User: How can a nanobody grip a surface that mixes greasy side chains, charged groups and exposed backbone? The target is a NUMOD4 domain-containing protein from Pantoea.

Target sequence: MIISATEEQWKPVPVEDYSRAYEVSTLGRVRGIDRIGSSDFFIRRIRGVIMKGRICSDGSKTVSLSVNRKRAKFCVDWLVASAFIANPHGYVTPRHLNNDLSDNRAVNLAWGTEAEVMQEATC

Starting nanobody: EVQLVESGGGLVQTGDSLRLSCAASGSGKFIYAWAWFRQAPGKQRELVARVPFGGDTYYADFAKVRFTISRDTAKQTVYLQMSSLRPEDTAVYYCAVRAGYRYYWGQGTQVTVSS

Structure prediction before any mutation:
Amino acid sequence: MIISATEEQWKPVPVEDYSRAYEVSTLGRVRGIDRIGSSDFFIRRIRGVIMKGRICSDGSKTVSLSVNRKRAKFCVDWLVASAFIANPHGYVTPRHLNNDLSDNRAVNLAWGTEAEVMQEATC
Amino acid sequence: EVQLVESGGGLVQTGDSLRLSCAASGSGKFIYAWAWFRQAPGKQRELVARVPFGGDTYYADFAKVRFTISRDTAKQTVYLQMSSLRPEDTAVYYCAVRAGYRYYWGQGTQVTVSS
């Protein structure tokens, strides 16, 4: 595995109804799925649109995703952690290692312990 | 704005089984995890079991053999099947969920196990 300082990796959003429509990245971005356009002579990639999301007053970030008229709001930190960070203990709340709630890069996230499950963010 | 309603508690005898249920209602929020906690008189609230969305179920040591957590995401409901109940399992059992950046708690359901 070779990862450069600028290389961004994408995986399907790890939620059954949304995984075919949206991806989440190691840099904390969420996008619609890239798709392949084709003609008789050419195949080209059509890139999905980056979701802007909403920044809460404490700096945390959410996105609203919609598939087949199902709309739900997701915490970006949870999407990134669930996609890229192993969770052998089944923890439920991501923790930001540098305490910057807007920094949802996978390298800045870890799964929080039971004590951190009891804490709440504003949004 | 997520509301939790527990049910299924009651008075039972040592060795009995009980199934607790917790139904979540509320608008537009994805539930990231379901959990059961309990609190016996004079003790701190403690985790019984939790199941994150898409992740492995976790059980406290006292619950590993005798209790089973399960969920029905279509019904937004979580269950706790308790078997081989003992007097030390007497407690108020609380359902909890993480939705958005908040944790929501039910009001609790009493389980009392007589000897």

Advisor: It has to cover the nonpolar patches while giving any buried polar group a partner. All structures and binding outcomes discussed here come from computation, not measurement. Numbering runs sequentially along each chain, without an antibody scheme.

User: Binder Y32, in CDR1, lies against target F74, C75 and W78 and hydrogen-bonds to the C75 backbone. Y58, in CDR2, grazes target H89. What is the expected outcome of Y32W/Y58Q?

Advisor: Probably greatly diminished binding. The mutant has no reliable pose, so its contacts are unknown. Tryptophan is bulkier and lacks tyrosine's hydroxyl, which may matter, but Y58Q could also contribute.

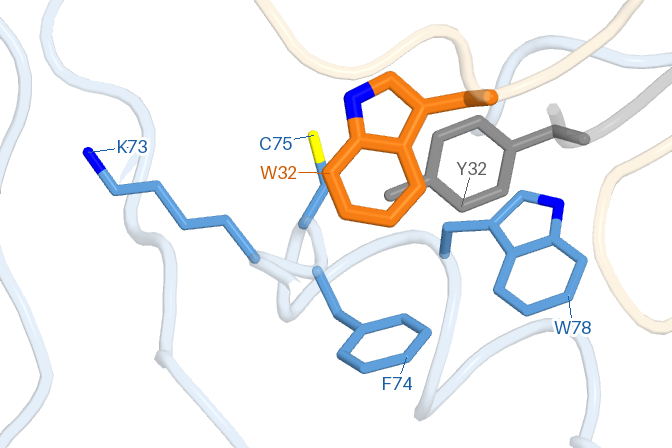
Y32W near target F74, C75 and W78, with the old side chain gray, the new one orange and target residues blue. In every panel, a dashed line is a polar contact in that particular model; only those that persist from model to model count as bonds in the text.

User: Binder R50, in CDR2, forms a salt bridge with target E114, bonds to the H89 and G90 backbone and rests on Y91. In CDR3, R98 touches target V92 and T93, and Y103 touches V92 and V117. Does R50L/R98V/Y103N impair binding?

Advisor: Yes, predicted binding is impaired, and no dependable pose emerges. Leucine and valine cannot reproduce arginine's polar interactions, and asparagine offers less surface than tyrosine. Any of these losses could be responsible.

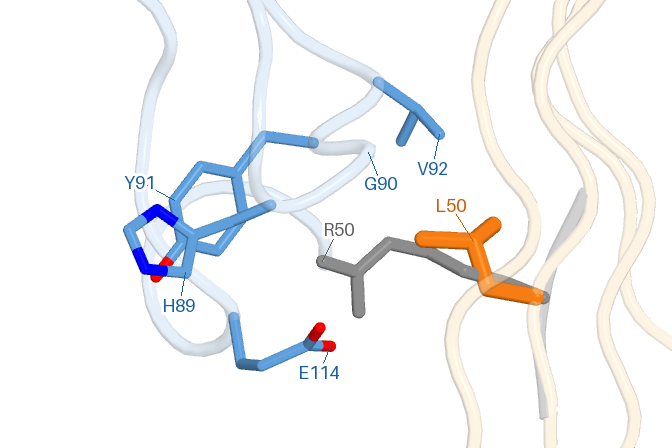
R50L, laid onto the earlier design's pose, near target H89, G90 and E114.

User: Is the binder improved by R50F/R98A, which removes those two arginines from target E114 and V92 but keeps Y103?

Advisor: It appears not; predicted binding worsens greatly, again without a trustworthy pose. Keeping Y103 is not enough. The starting design may depend on at least one of these arginines.

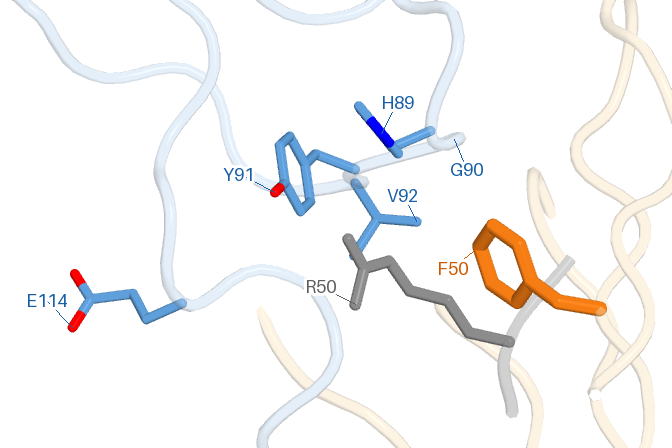
R50F near target H89, G90 and E114.

User: Binder F53, in CDR2, covers target V15 and W78. Y101, in CDR3, touches target S60, C75 and D77 and bonds to the K61 backbone. Evaluate the effect of F53V/Y101Q on affinity.

Advisor: No discernible effect is predicted. V53 makes no lasting contact, while Q101 still touches target S60 and C75 and hydrogen-bonds to D77. Either both rings are dispensable or the new bond offsets a loss. The starting design stays.

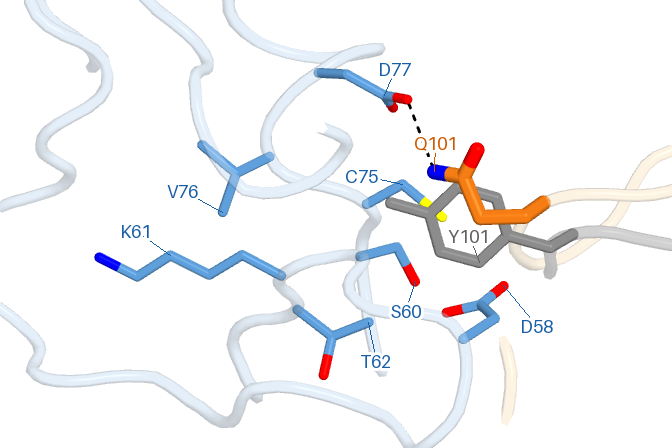
Y101Q near target S60, C75 and D77.

User: In CDR1, binder G28 brushes target R71, A72 and K73, and F30 sits against V15, F74 and W78. What should we expect from G28D/F30I/R50S, which also removes the bridge to target E114?

Advisor: Probably diminished binding, with no pose firm enough to interpret. Losing an aromatic contact and a salt bridge together is a plausible cause, though the individual effects cannot be separated.

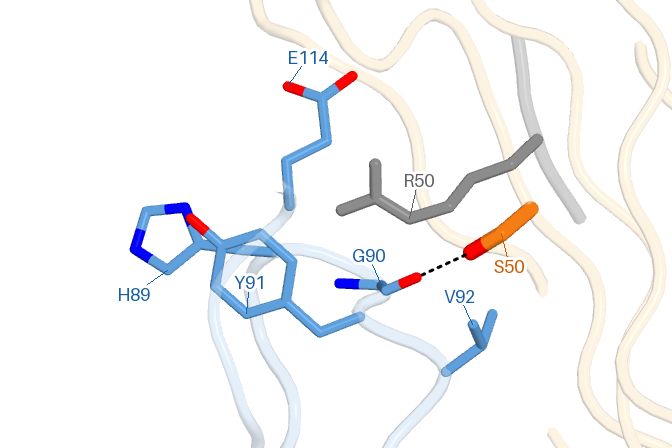
R50S near target H89, G90 and E114.

User: Does Y32W/Y103I impair binding? It replaces the binder tyrosines lying against target W78 and V92, respectively.

Advisor: Yes, predicted binding is severely impaired, and the pose is uncertain. Both mutants containing Y32W fare very badly, suggesting that the larger ring fits poorly, although it never appears alone.

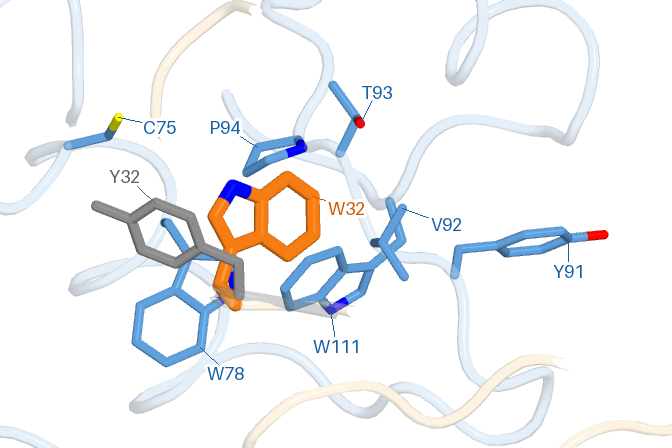
Y32W, laid onto the earlier design's pose, near target C75, W78 and V92.

User: R50N/R98T puts small polar residues where the binder's arginines reach target E114 and the V92 backbone. Is that an improvement?

Advisor: It appears not; modelled binding worsens and no convincing pose is found. Polarity alone seems insufficient in this design, perhaps because these side chains lack arginine's reach and charge.

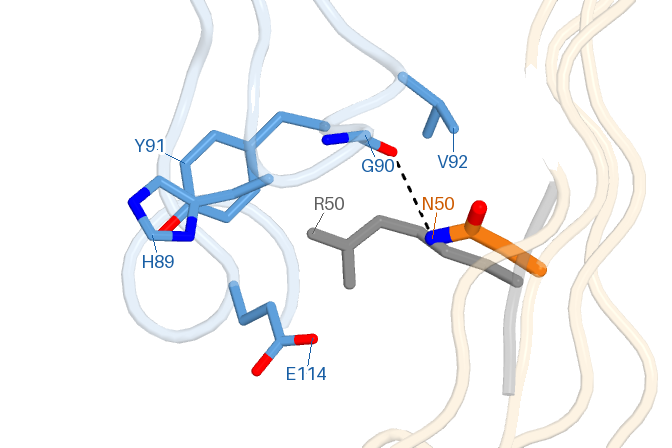
R50N near target H89, G90 and E114.

User: Binder K29, in CDR1, has no stable contact, while Y101 lies against target S60, C75 and D77. How does K29F/Y101R affect affinity?

Advisor: Predicted affinity increases, making this the best design so far. F29 settles against target T62 and K73, while R101 forms a salt bridge with D77 and touches L101. Binder G28 and F30 gain backbone hydrogen bonds with the backbone of target K73, although R50 leaves target Y91. Anchoring CDR1 to this strand and pairing the charge on D77 may both help.

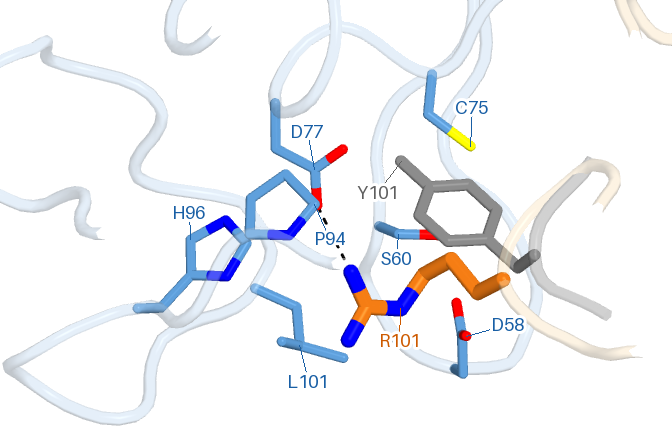
Y101R near target D77 and L101.

User: With K29F/Y101R carried forward, binder R50 bonds to target G90 and E114, and R98 touches V92, bonds to T93 and pairs with E120. S27, in CDR1, has no steady partner. What is the expected outcome of S27E/R50N/R98Y?

Advisor: Probably unchanged binding, so the changes are not kept. E27 finds no partner, N50 only skims target E114, and Y98 rests on V92 and T93. Binder F29 and R101 gain contact with target C75, and P52 with V92. Both salt bridges appear expendable here, perhaps because the interface is better anchored elsewhere.

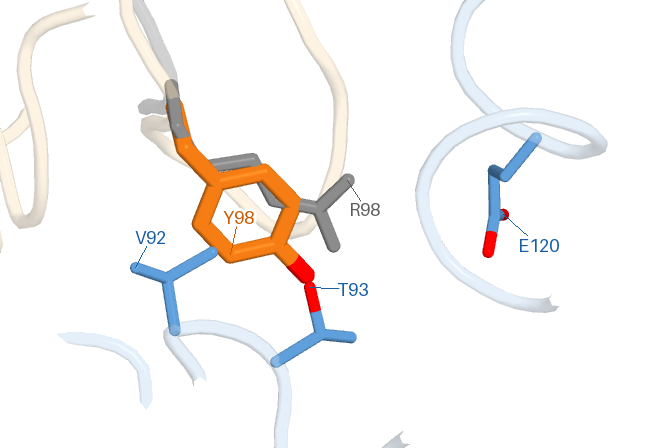
R98Y near target V92, T93 and E120.

User: Binder F30 covers target V15, F74 and W78, R98 pairs with E120, and A99 in CDR3 makes no lasting contact. Does F30A/R98F/A99L impair binding?

Advisor: Yes, binding is predicted to suffer. A30 keeps the backbone bond to target K73 and touches F74, but loses V15 and W78. F98 lies on target V92 and T93, and L99 contributes no contact. Since the previous mutant tolerates a ring at 98, uncovering the hydrophobic patch seems the likelier cause.

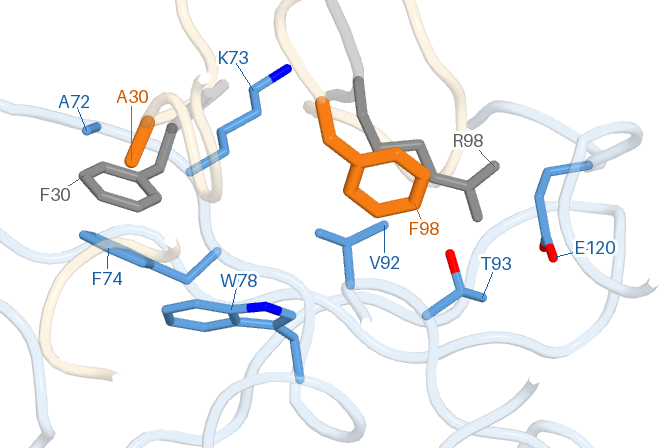
F30A and R98F near target F74, W78, V92 and T93.

User: Binder G28 and F30 both bond to the backbone of target K73, and P52 in CDR2 grazes G90 and V92. Is the binder improved by G28D/F30P/P52L?

Advisor: It appears not; computed binding worsens. Both bonds to target K73 disappear. D28 has no steady contact, P30 touches A72 and F74, and L52 only brushes N87, G90 and V92. Proline lacks both an aromatic ring and a backbone NH, so it may unsettle the strand pairing.

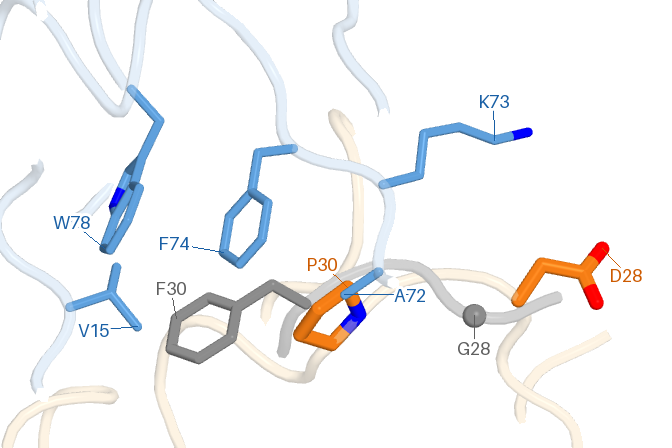
F30P and G28D near target A72, K73 and F74.

User: Binder S27 still has no partner, and F53 rests on target V15. Evaluate S27W/F53N.

Advisor: There is no discernible effect on predicted affinity, and neither change is kept. Neither W27 nor N53 holds a contact. Together with the earlier F53V mutant, this suggests that the ring at 53 contributes little.

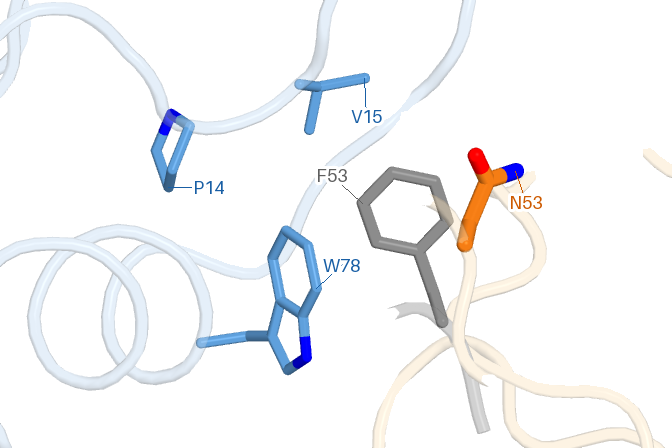
F53N near target P14, V15 and W78.

User: What is the expected outcome of G28Y/R50Y, given that binder G28 bonds to the backbone of target K73 and R50 pairs with E114?

Advisor: Probably unchanged binding, so the best design so far stands. Y28 preserves the backbone bond and leans on target R71 and K73. Y50 only skims the target loop from H89 to V92, while binder framework residue L47 meets target M118. The added packing might compensate for the missing salt bridge.

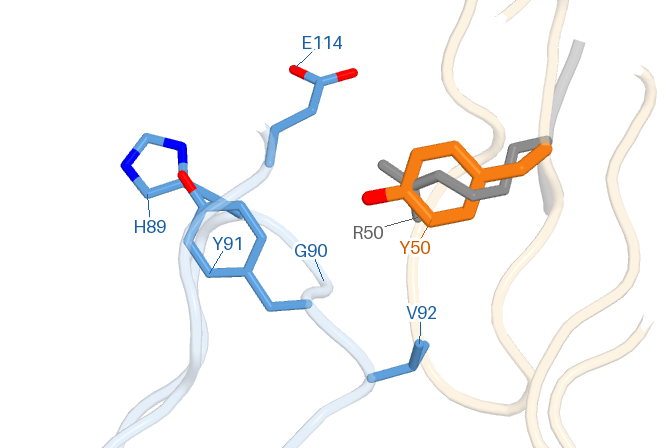
R50Y near target H89, G90, Y91 and V92.

User: Does F30I/R50W impair binding? It replaces the binder's ring on target V15, F74 and W78, along with the arginine on G90 and E114.

Advisor: Yes, modelled binding is impaired. I30 keeps the bond to target K73 and touches A72 and F74, but misses V15 and W78. W50 bonds to the target G90 backbone and rests on Y91, without a salt bridge. The lost packing at 30 echoes F30A, though tryptophan's bulk could also cost something.

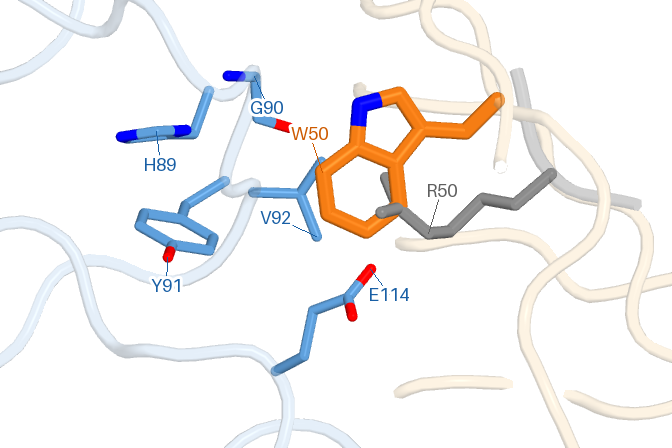
R50W near target G90, Y91 and E114.

User: Is S27G/F30P/F53P an improvement? Binder S27 is unengaged, F30 covers the patch around target F74, and F53 touches V15.

Advisor: It appears not; predicted binding falls sharply. G27 stays unengaged, P30 touches only target F74, and P53 meets W78. Binder positions 28 and 30 both lose their bonds to target K73, as in the other F30P mutant. A second proline and a flexible glycine may further disturb the loops.

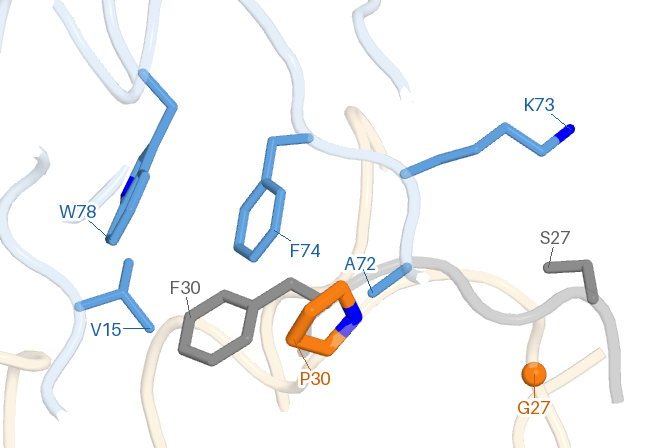
F30P and S27G near target K73, F74 and W78.

User: Evaluate R50K/F53H, which alters the binder's contacts with target G90 and E114 at one position and V15 at the other.

Advisor: No discernible effect on affinity is expected. K50 retains the bond to target G90 and the bridge to E114, and H53 lies on V15 and W78. Binder Y58 also gains a bond to the target G90 backbone. The replacements seem to do much the same jobs, and are not carried forward.

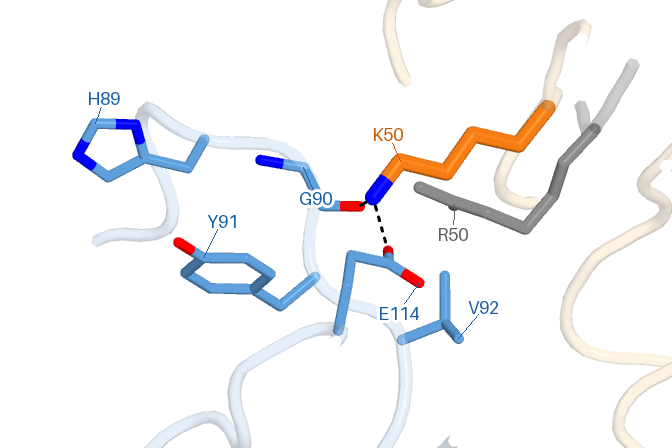
R50K near target G90 and E114.

User: Binder G54 and D56, in CDR2, make no steady contacts, while R98 engages target V92, T93 and E120. What should we expect from G54T/D56Q/R98A?

Advisor: Probably improved binding, and this becomes the best design so far. T54 grazes target P14, Q56 grazes P88, and A98 touches only V92. Binder Y103 gains contact with target V92, while R101 leaves L101. These contacts do not readily explain the gain. Alanine may let CDR3 settle more comfortably, but the CDR2 changes could matter as much.

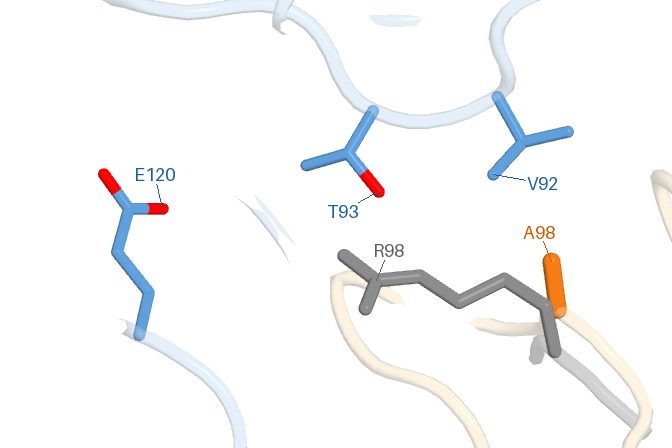
R98A near target V92, T93 and E120.

User: In that new design, binder G28 bonds to the backbone of target K73 and P52 rests on G90. Does G28D/P52L impair binding?

Advisor: No, it improves predicted binding, and both changes are kept. D28 and L52 preserve those contacts. Binder F29 gains target F74, F53 gains W78 and Y58 gains H89, while A33 loses V92. The loops may be seating better. This pair also appears in a poorer mutant alongside F30P, which points to that proline as the problem, although the backgrounds differ.

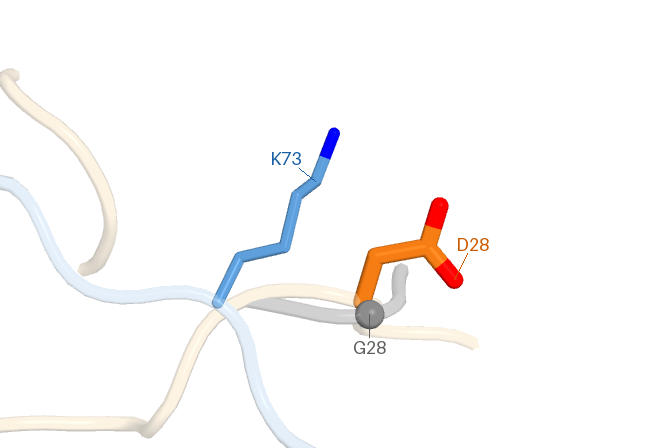
G28D near target K73.

User: Which design is best overall, and what does this target want from a binder?

Advisor: The best combines G28D/K29F/P52L/G54T/D56Q/R98A/Y101R. Its predicted binding is far better than the start's, and its interface is modelled with confidence.

Final sequence: EVQLVESGGGLVQTGDSLRLSCAASGSDFFIYAWAWFRQAPGKQRELVARVLFTGQTYYADFAKVRFTISRDTAKQTVYLQMSSLRPEDTAVYYCAVAAGRRYYWGQGTQVTVSS

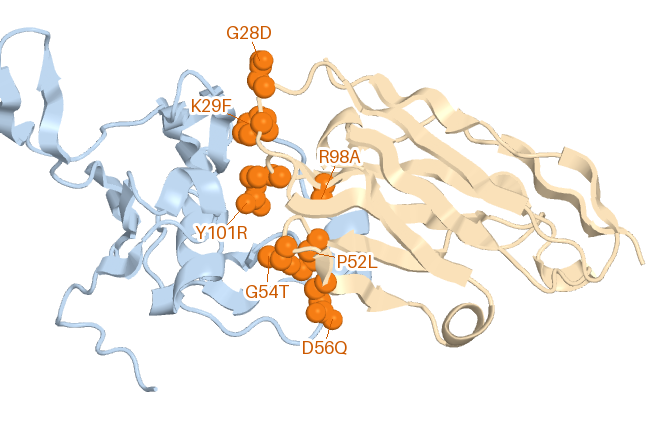
The whole final complex, with the target pale blue, the binder pale orange and side chains that differ from the start as orange spheres.

The predictions favor a CDR1 that pairs through its backbone with target K73 at binder positions 28 and 30, supported by aromatic side chains: F29 on target T62, K73 and F74, F30 on V15 and F74, and Y32 on W78, with a bond to the C75 backbone.

Around that center, they favor binder R101 opposite target D77, and arginine or lysine at 50 reaching G90 and E114, though that charge seems optional once K29F/Y101R is present. Binder A98 and Y103 cover target V92, and framework W105 covers M118. Positions 27, 28 and 53 accept varied side chains.

They argue against replacing F30, especially with proline, against tryptophan at 32, and against removing both R50 and R98 before the rest is well anchored. Each of these preferences is inferred from changes made in combination.